Q: An exposed phenylalanine sits beside a tryptophan at this site on CheW, a chemotaxis coupling protein from Carnobacterium. A nanobody is modelled against it, with residues numbered sequentially rather than by an antibody scheme.

Target: MEKFIVFTSNHQNFAIPITDVEKIIIMEQPTKIPDTSSYLLGAIPYDENLLPIIDLSERLFKQATAITATTKVIVAEWKTFKIGLVVDDVLSVSNFEEVQAEEA

Starting nanobody: QVQLVESGGGLVQAGGSLRLSCAASGITVRPEIMAWYRQDPGKQRALVARIWWGGKTRYDDSVKGRFTISRDNAKNTVHLQMNSLKPEDTAVYYCNAGDVEEFEEYWGQGTQVTVSS

The predicted pose of the binder on its target:
Amino acid sequence: MEKFIVFTSNHQNFAIPITDVEKIIIMEQPTKIPDTSSYLLGAIPYDENLLPIIDLSERLFKQATAITATTKVIVAEWKTFKIGLVVDDVLSVSNFEEVQAEEA
Amino acid sequence: QVQLVESGGGLVQAGGSLRLSCAASGITVRPEIMAWYRQDPGKQRALVARIWWGGKTRYDDSVKGRFTISRDNAKNTVHLQMNSLKPEDTAVYYCNAGDVEEFEEYWGQGTQVTVSS
Repeated sequence: MEKFIVFTSNHQNFAIPITDVEKIIIMEQPTKIPDTSSYLLGAIPYDENLLPIIDLSERLFKQATAITATTKVIVAEWKTFKIGLVVDDVLSVSNFEEVQAEEA
Repeated sequence: QVQLVESGGGLVQAGGSLRLSCAASGITVRPEIMAWYRQDPGKQRALVARIWWGGKTRYDDSVKGRFTISRDNAKNTVHLQMNSLKPEDTAVYYCNAGDVEEFEEYWGQGTQVTVSS
């Protein structure tokens, strides 16, 4: 049974395998990267590297996430990189069956 | 299509220097991250040095002070200046580029560096 982190983006439930997630952090002001798409908000210092910050809702639905002081970022592994995914909220750790029921 | 082309590898005596170069060519690629990795026989590729578009760098501890990574954003080129080379630096060196905006990663075909004692 595989465990997932359940989160919301644009009022919809999504799941990412917990093994692809390093941790969840509070949104920090990223440094903007010039001449990039709106969903690439910039990068923050992270673990002696730079962590690119992606607004997932903007990327998928062209609807910018409303950033607040409690907005969370999921630090995920992707190929040889880590990326930060801005999400609406992080709900729970669940198995895949629970996630599918909530997305309906 | 994006291609990464390495050059500058070869045979060098211990204590010598080499300069590796990697040119990224292709349509409209502007990689946010460029790096050099190395692969020893029978091992996984390991990071040697990484550089971001803004110039921030990171080095493996074993090469700090000896290797310098640099990039030319206008030409999409990354370089690795390798000084004070040791036989332990013998490996295949790979150029790596990350285009985070397009969710694409690219690798070169590798260039052999051999340091003889």

What do the comparisons rest on?

A: All structures and outcomes are computed, not measured. Each candidate is made from the best design so far, the incumbent, and compared with it. Edits are always to the nanobody.

Q: Take E32N+K56Y+E101D. Glu32 in CDR1 touches target Ile33, Lys56 in CDR2 lies against target Asn49 and Leu50, and Glu101 in CDR3 nestles into the target's Thr36–Tyr39 loop, hydrogen-bonding to Ser37 and Tyr39. Does candidate or incumbent bind more strongly?

A: They are predicted to be equivalent, so the incumbent stays. Asn32 leaves target Ile33 and Asp101 loses the Ser37 bonds. Tyr56 adds a bond to the backbone of target Glu48, and Asp101's backbone one to target Arg59. Gains may offset losses.

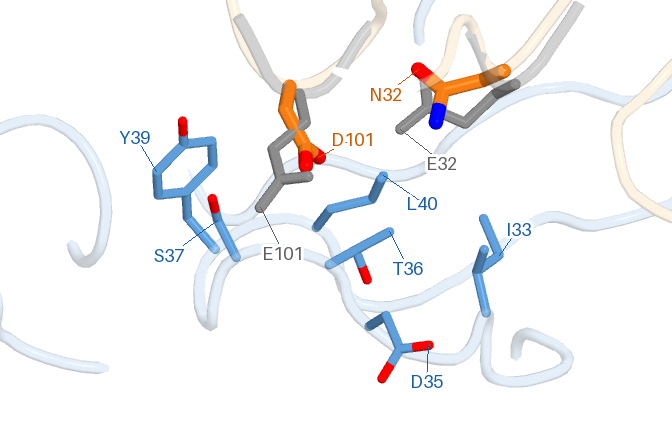
E101D and E32N near target Ile33, Thr36, Ser37 and Tyr39, with old side chains gray, new ones orange and target residues blue. These views use one predicted model apiece and draw its polar contacts as dashes; only those that persist from model to model count as bonds in the text.

Q: Trp52 in CDR2 rests on the target's strand residues Asn49 and Leu50. Does W52F compromise recognition?

A: Yes, predicted binding weakens. Phe52 keeps only Leu50, and the nanobody's Lys56 also loses Asn49. With these neighbours, the smaller ring seems to cover the strand less well.

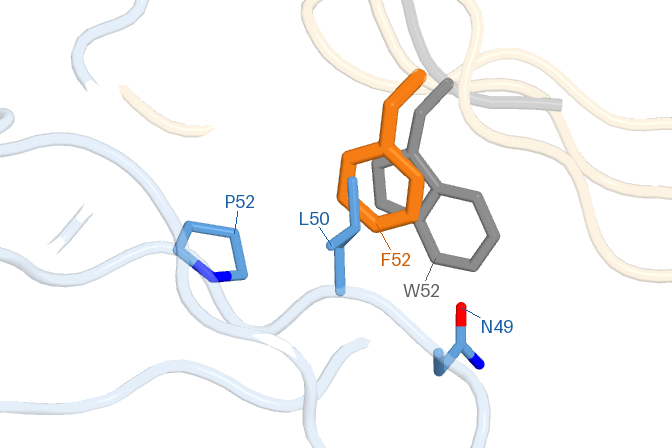
W52F beside target Asn49, Leu50 and Pro52.

Q: Arg58 in CDR2 presses on target Asn49 and hydrogen-bonds to it. Should R58K keep, gain or lose binding?

A: It is expected to keep it, leaving the incumbent in place. Lys58 only grazes target Asp47, Glu48 and Asn49, so the arginine's bond appears dispensable.

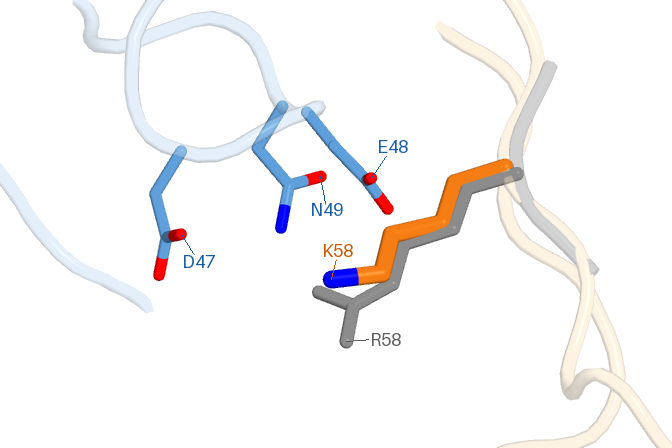
R58K beside target Asp47, Glu48 and Asn49.

Q: Ile33 in the nanobody's CDR1 sits against that phenylalanine, target Phe81. How would I33L fare?

A: Far worse than the incumbent, by prediction, with no reliable placement on the target. Leucine is just as greasy but branches farther out, so shape probably matters here.

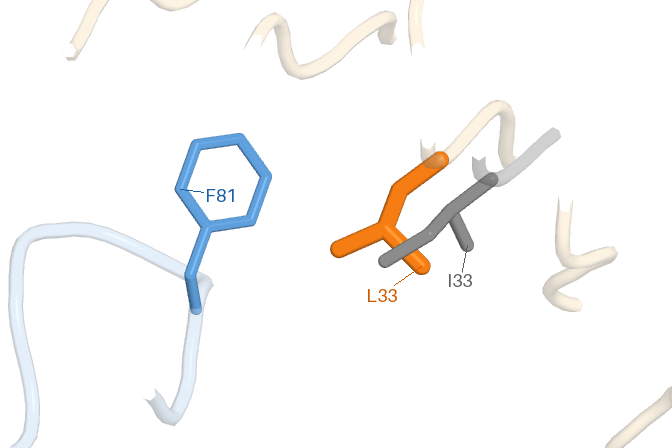
I33L beside target Phe81.

Q: Is binding worse or better with K56G, which removes the side chain lying along target Asn49 and Leu50?

A: Much worse in the prediction, and the docking becomes uncertain. Since tyrosine is tolerated in the earlier combination, the likely need is for a side chain covering the strand, more than for charge.

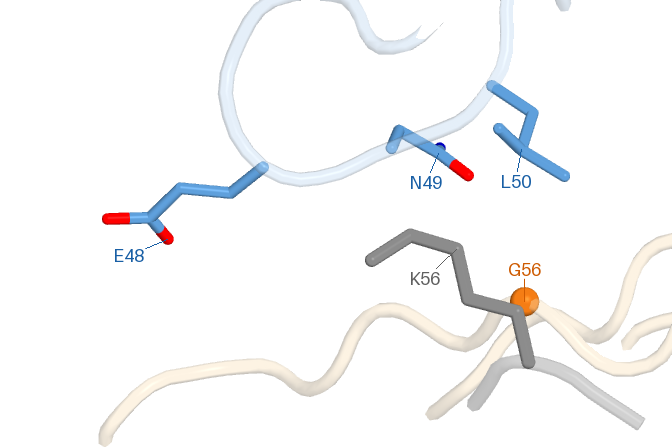
K56G beside target Glu48, Asn49 and Leu50.

Q: Arg30 in CDR1 bonds to the backbone of target Pro34. In CDR3, Val100 contacts target Pro52 and Glu104 brushes target Trp78. Does R30Q+V100R+E104W make a better or worse binder?

A: A far worse one is predicted, with no clear binding mode. A long, charged arginine may suit the nonpolar spot at Pro52 poorly, but no edit is isolated.

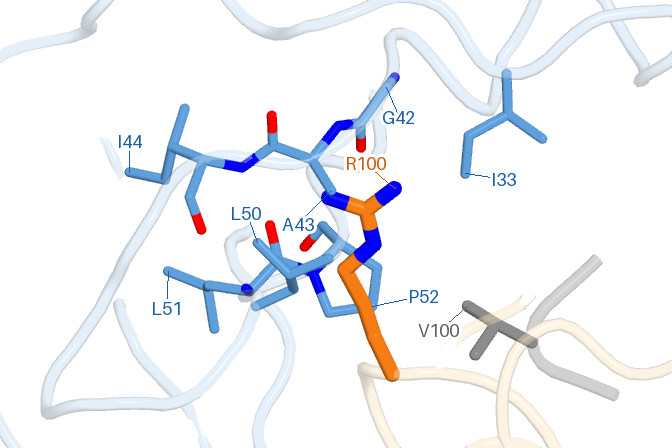
V100R near target Leu50, Leu51 and Pro52, overlaid on the incumbent's pose.

Q: Glu105 in CDR3 lies against target Lys79, Thr80 and Phe81, hydrogen-bonding to Thr80. How does E105R rank against the incumbent?

A: The incumbent is predicted to bind far more strongly, and the candidate finds no dependable position. Arginine probably forfeits the Thr80 bond while bringing positive charge near Lys79.

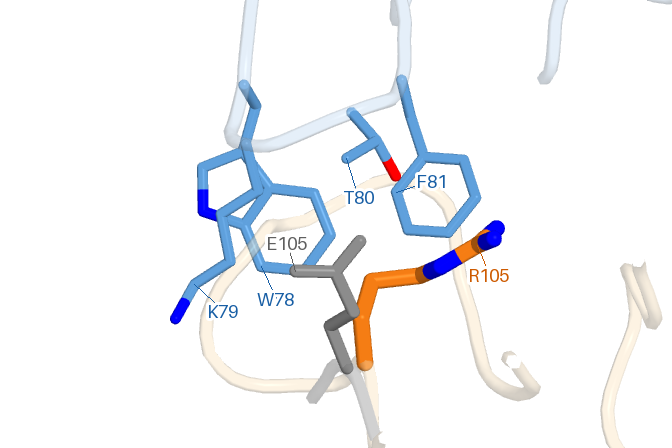
E105R near target Trp78, Lys79, Thr80 and Phe81, overlaid on the incumbent's pose.

Q: R30K+W52S+E101L changes the residues meeting target Pro34, the Asn49–Leu50 strand and the Ser37 loop, respectively. Is recognition compromised?

A: Yes, severely, according to the prediction, which yields no trustworthy complex. Losing an aromatic ring and a hydrogen-bonding carboxylate could each contribute.

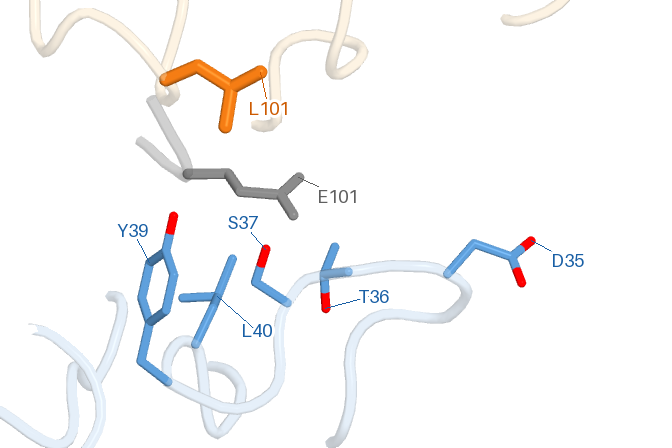
E101L near target Thr36, Ser37 and Tyr39, overlaid on the incumbent's pose.

Q: Phe103 in CDR3 fits among target Ile54, Trp78 and the helix residue Arg59. Would F103R keep, gain or lose binding?

A: A large loss is expected, with no settled pose. The edit puts a positive charge into a mostly hydrophobic hollow already bordered by an arginine, a likely mismatch.

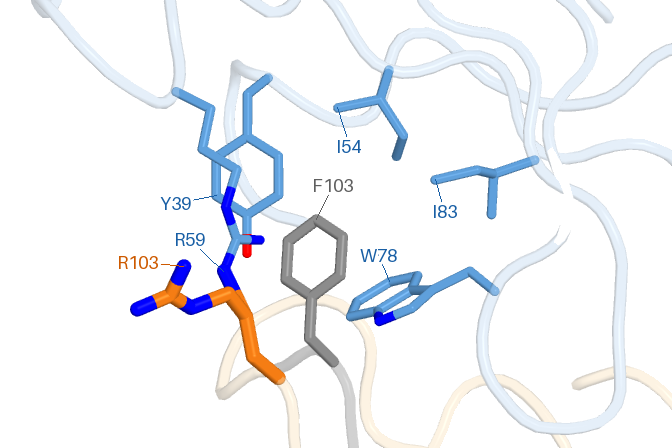
F103R among target Tyr39, Ile54, Arg59 and Trp78.

Q: Lys56 covers target Asn49 and Leu50, Ala97 in CDR3 skims target Phe81, and Phe103 fills that hollow. How would K56S+A97P+F103Y fare?

A: Far worse in the modelling, without a credible docking. Serine may leave the strand bare, proline may distort the base of CDR3, and tyrosine may bury a hydroxyl. These effects cannot be separated.

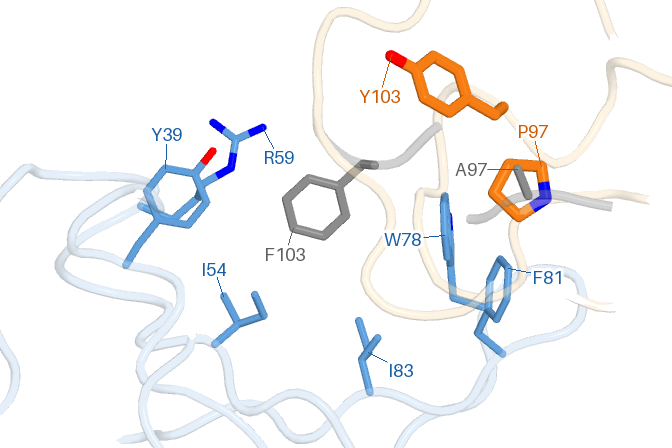
F103Y and A97P near target Ile54, Arg59, Trp78 and Phe81, overlaid on the incumbent's pose.

Q: Glu32 touches target Ile33, Glu101 grips the Ser37 loop, and Glu102 in CDR3 hardly reaches target Tyr39. Is binding worse or better with E32D+E101D+E102R?

A: Much worse, as predicted, and no contacts can be trusted. Asp101 is tolerated in the earlier combination, so shortening that side chain is unlikely to be the whole explanation.

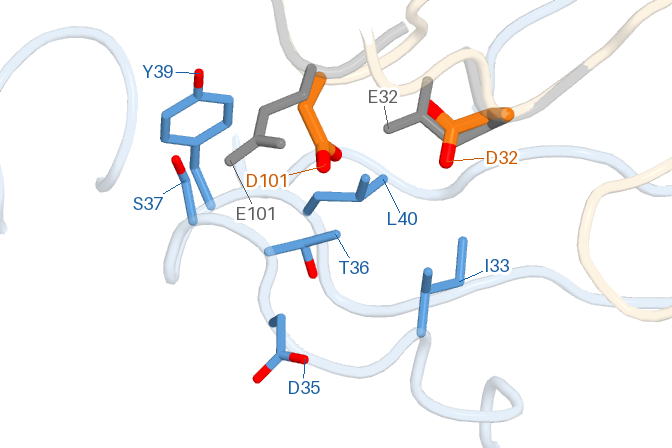
E101D and E32D near target Ile33, Thr36, Ser37 and Tyr39, overlaid on the incumbent's pose.

Q: R30G+I33V+E105P alters the contacts with target Pro34, Phe81 and the Lys79–Thr80 loop, respectively. Better binder or worse?

A: A far worse one is expected, its placement unresolved. Proline cannot reproduce glutamate's bond to Thr80, though the other two edits also trim contacting side chains.

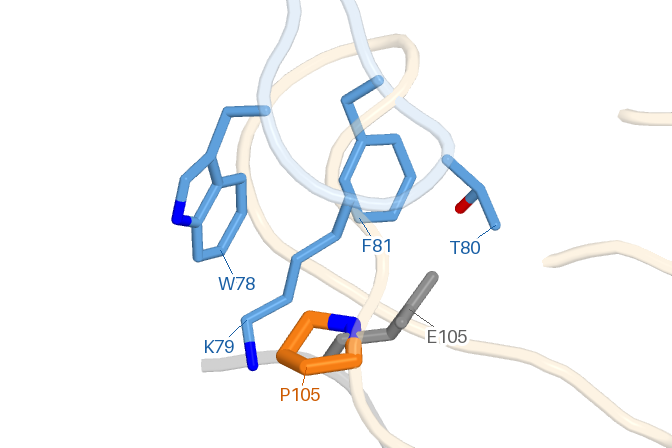
E105P near target Lys79, Thr80 and Phe81, overlaid on the incumbent's pose.

Q: In I33V+R58E+E101S, the outgoing residues meet target Phe81, Asn49 and the Ser37 loop, respectively. Which is stronger, candidate or incumbent?

A: The incumbent is plainly stronger by prediction, and the candidate's pose is doubtful. Valine and serine may fall short of their partners, while Glu58 would approach the target's acidic Asp47 and Glu48.

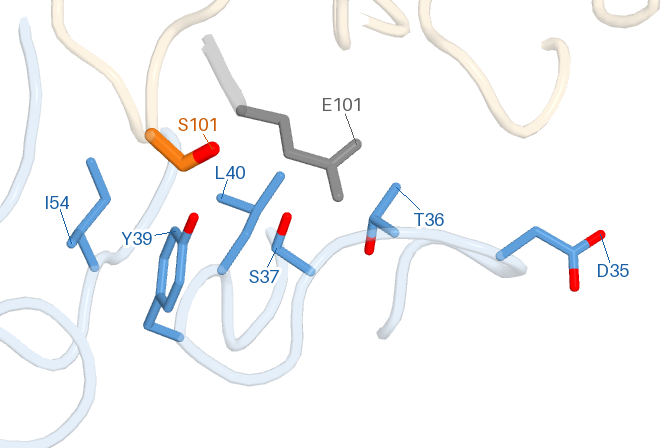
E101S beside target Thr36, Ser37 and Tyr39.

Q: Does E101L alone, replacing the glutamate bonded to target Ser37 and Tyr39, compromise recognition?

A: Yes, predicted binding falls sharply and no convincing pose emerges. Leucine has similar bulk but no polar tip, which suggests this loop wants a hydrogen-bond acceptor.

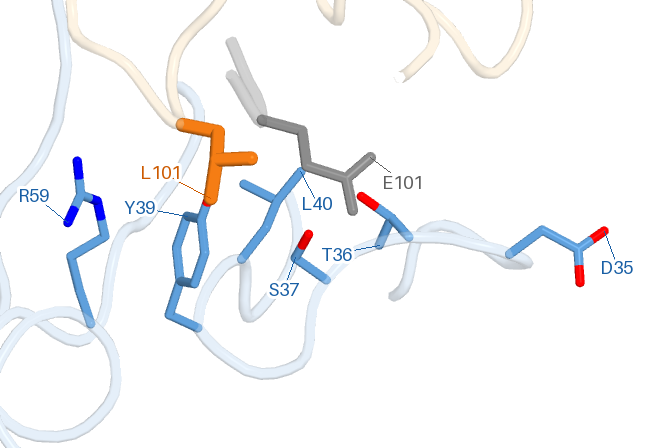
E101L beside target Thr36, Ser37, Tyr39 and Arg59.

Q: Trp52 rests on target Asn49 and Leu50, Arg58 bonds to Asn49, and Gly98 in CDR3 scarcely touches target Phe81. Should W52F+R58N+G98L keep, gain or lose binding?

A: A gain is predicted, making this the incumbent. Leu98 meets target Trp78 and Phe81, Phe52 spans Asn49, Leu50 and Phe81, and Asn58 makes only glancing contact. The nanobody's Arg50 also reaches Phe81, while its Glu105 trades that ring for a bond to Thr80's backbone. Fuller burial of the target's aromatics is a plausible reason. W52F alone is unfavorable, so context matters, but neither partner edit is isolated.

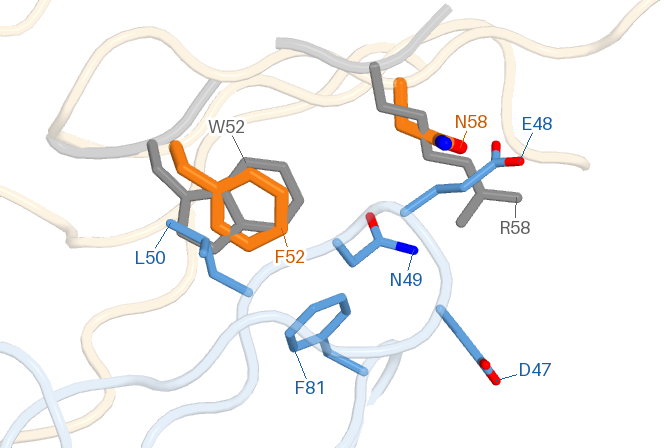
W52F and R58N near target Glu48, Asn49, Leu50 and Phe81.

Q: Lys56 lies along target Leu50, Asn58 grazes target Glu48 and Asn49, and Glu104 brushes target Trp78. How would K56R+N58Y+E104G fare against this incumbent?

A: Far worse, the prediction says. Arg56 touches Leu50, Tyr58 leans on Glu48 and Asn49, and Gly104 remains marginal. These contacts do not explain the drop, though glycine might loosen CDR3.

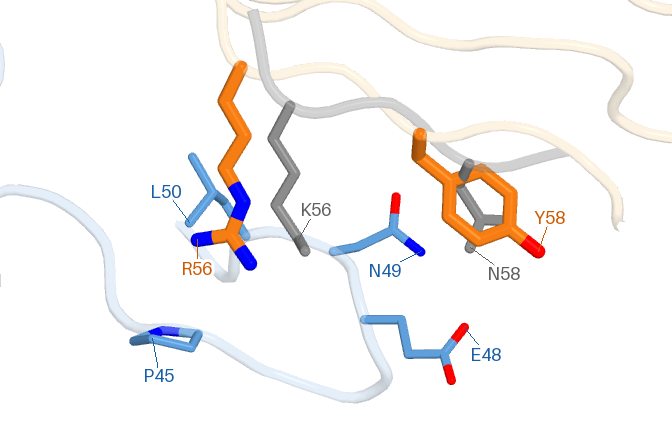
K56R and N58Y near target Glu48, Asn49 and Leu50.

Q: Glu102 has only slight contact with target Tyr39. Is binding worse or better with E102R alone?

A: Better by prediction, so it becomes the incumbent. Arg102 makes no lasting target contact, and the nanobody's Leu98 slips off Phe81, so contacts do not account for the gain. Easing repulsion within the acidic CDR3 is one possibility. The same edit appears in an earlier, much weaker combination, which evidently says little about it individually.

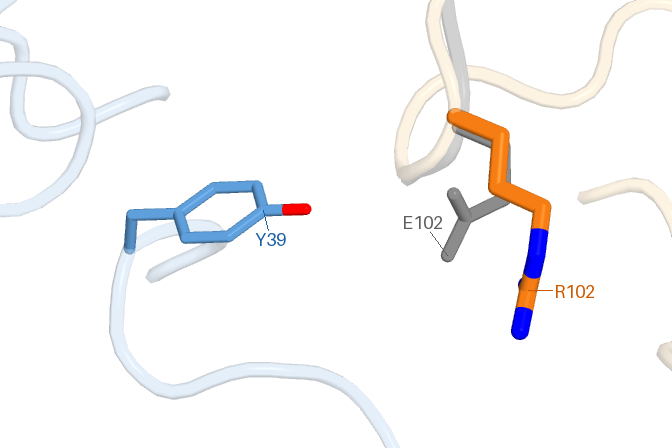
E102R near target Tyr39.

Q: Which design comes out best overall?

A: The one carrying W52F+R58N+G98L+E102R. It is predicted to bind far better than the start, with moderate confidence in the modelled interface.

Final nanobody: QVQLVESGGGLVQAGGSLRLSCAASGITVRPEIMAWYRQDPGKQRALVARIFWGGKTNYDDSVKGRFTISRDNAKNTVHLQMNSLKPEDTAVYYCNALDVERFEEYWGQGTQVTVSS

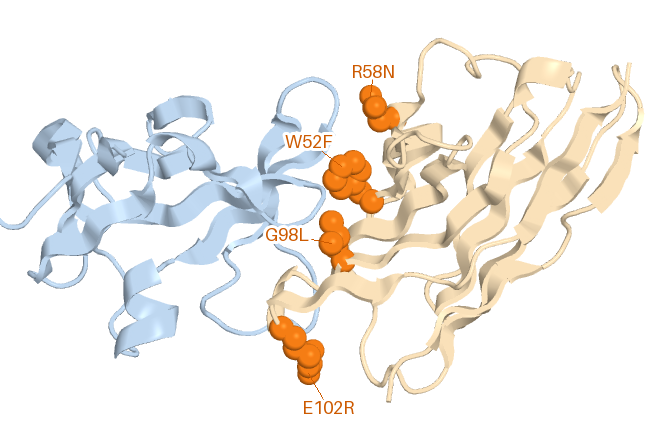
The final complex, with the target pale blue, the nanobody pale orange and side chains differing from the start as orange spheres.

Q: What does this target want from a binder?

A: The predictions favor hydrophobic cover for its aromatic patch: nanobody Ile33 on target Phe81, Leu98 on Trp78, and Phe103 among Tyr39, Ile54, Arg59 and Trp78. The target's Asn49–Leu50 strand suits an aromatic at nanobody position 52 and a substantial side chain such as lysine at 56. Phenylalanine at 52 is favored only in the company of Asn58 and Leu98.

They also favor two polar anchors, nanobody Glu101 at the target's Ser37 loop and Glu105 at Thr80. Position 58 is more forgiving, and arginine is preferred to glutamate at 102 in the final setting. The single changes to avoid are leucine at 33 or 101, glycine at 56, and arginine at 103 or 105.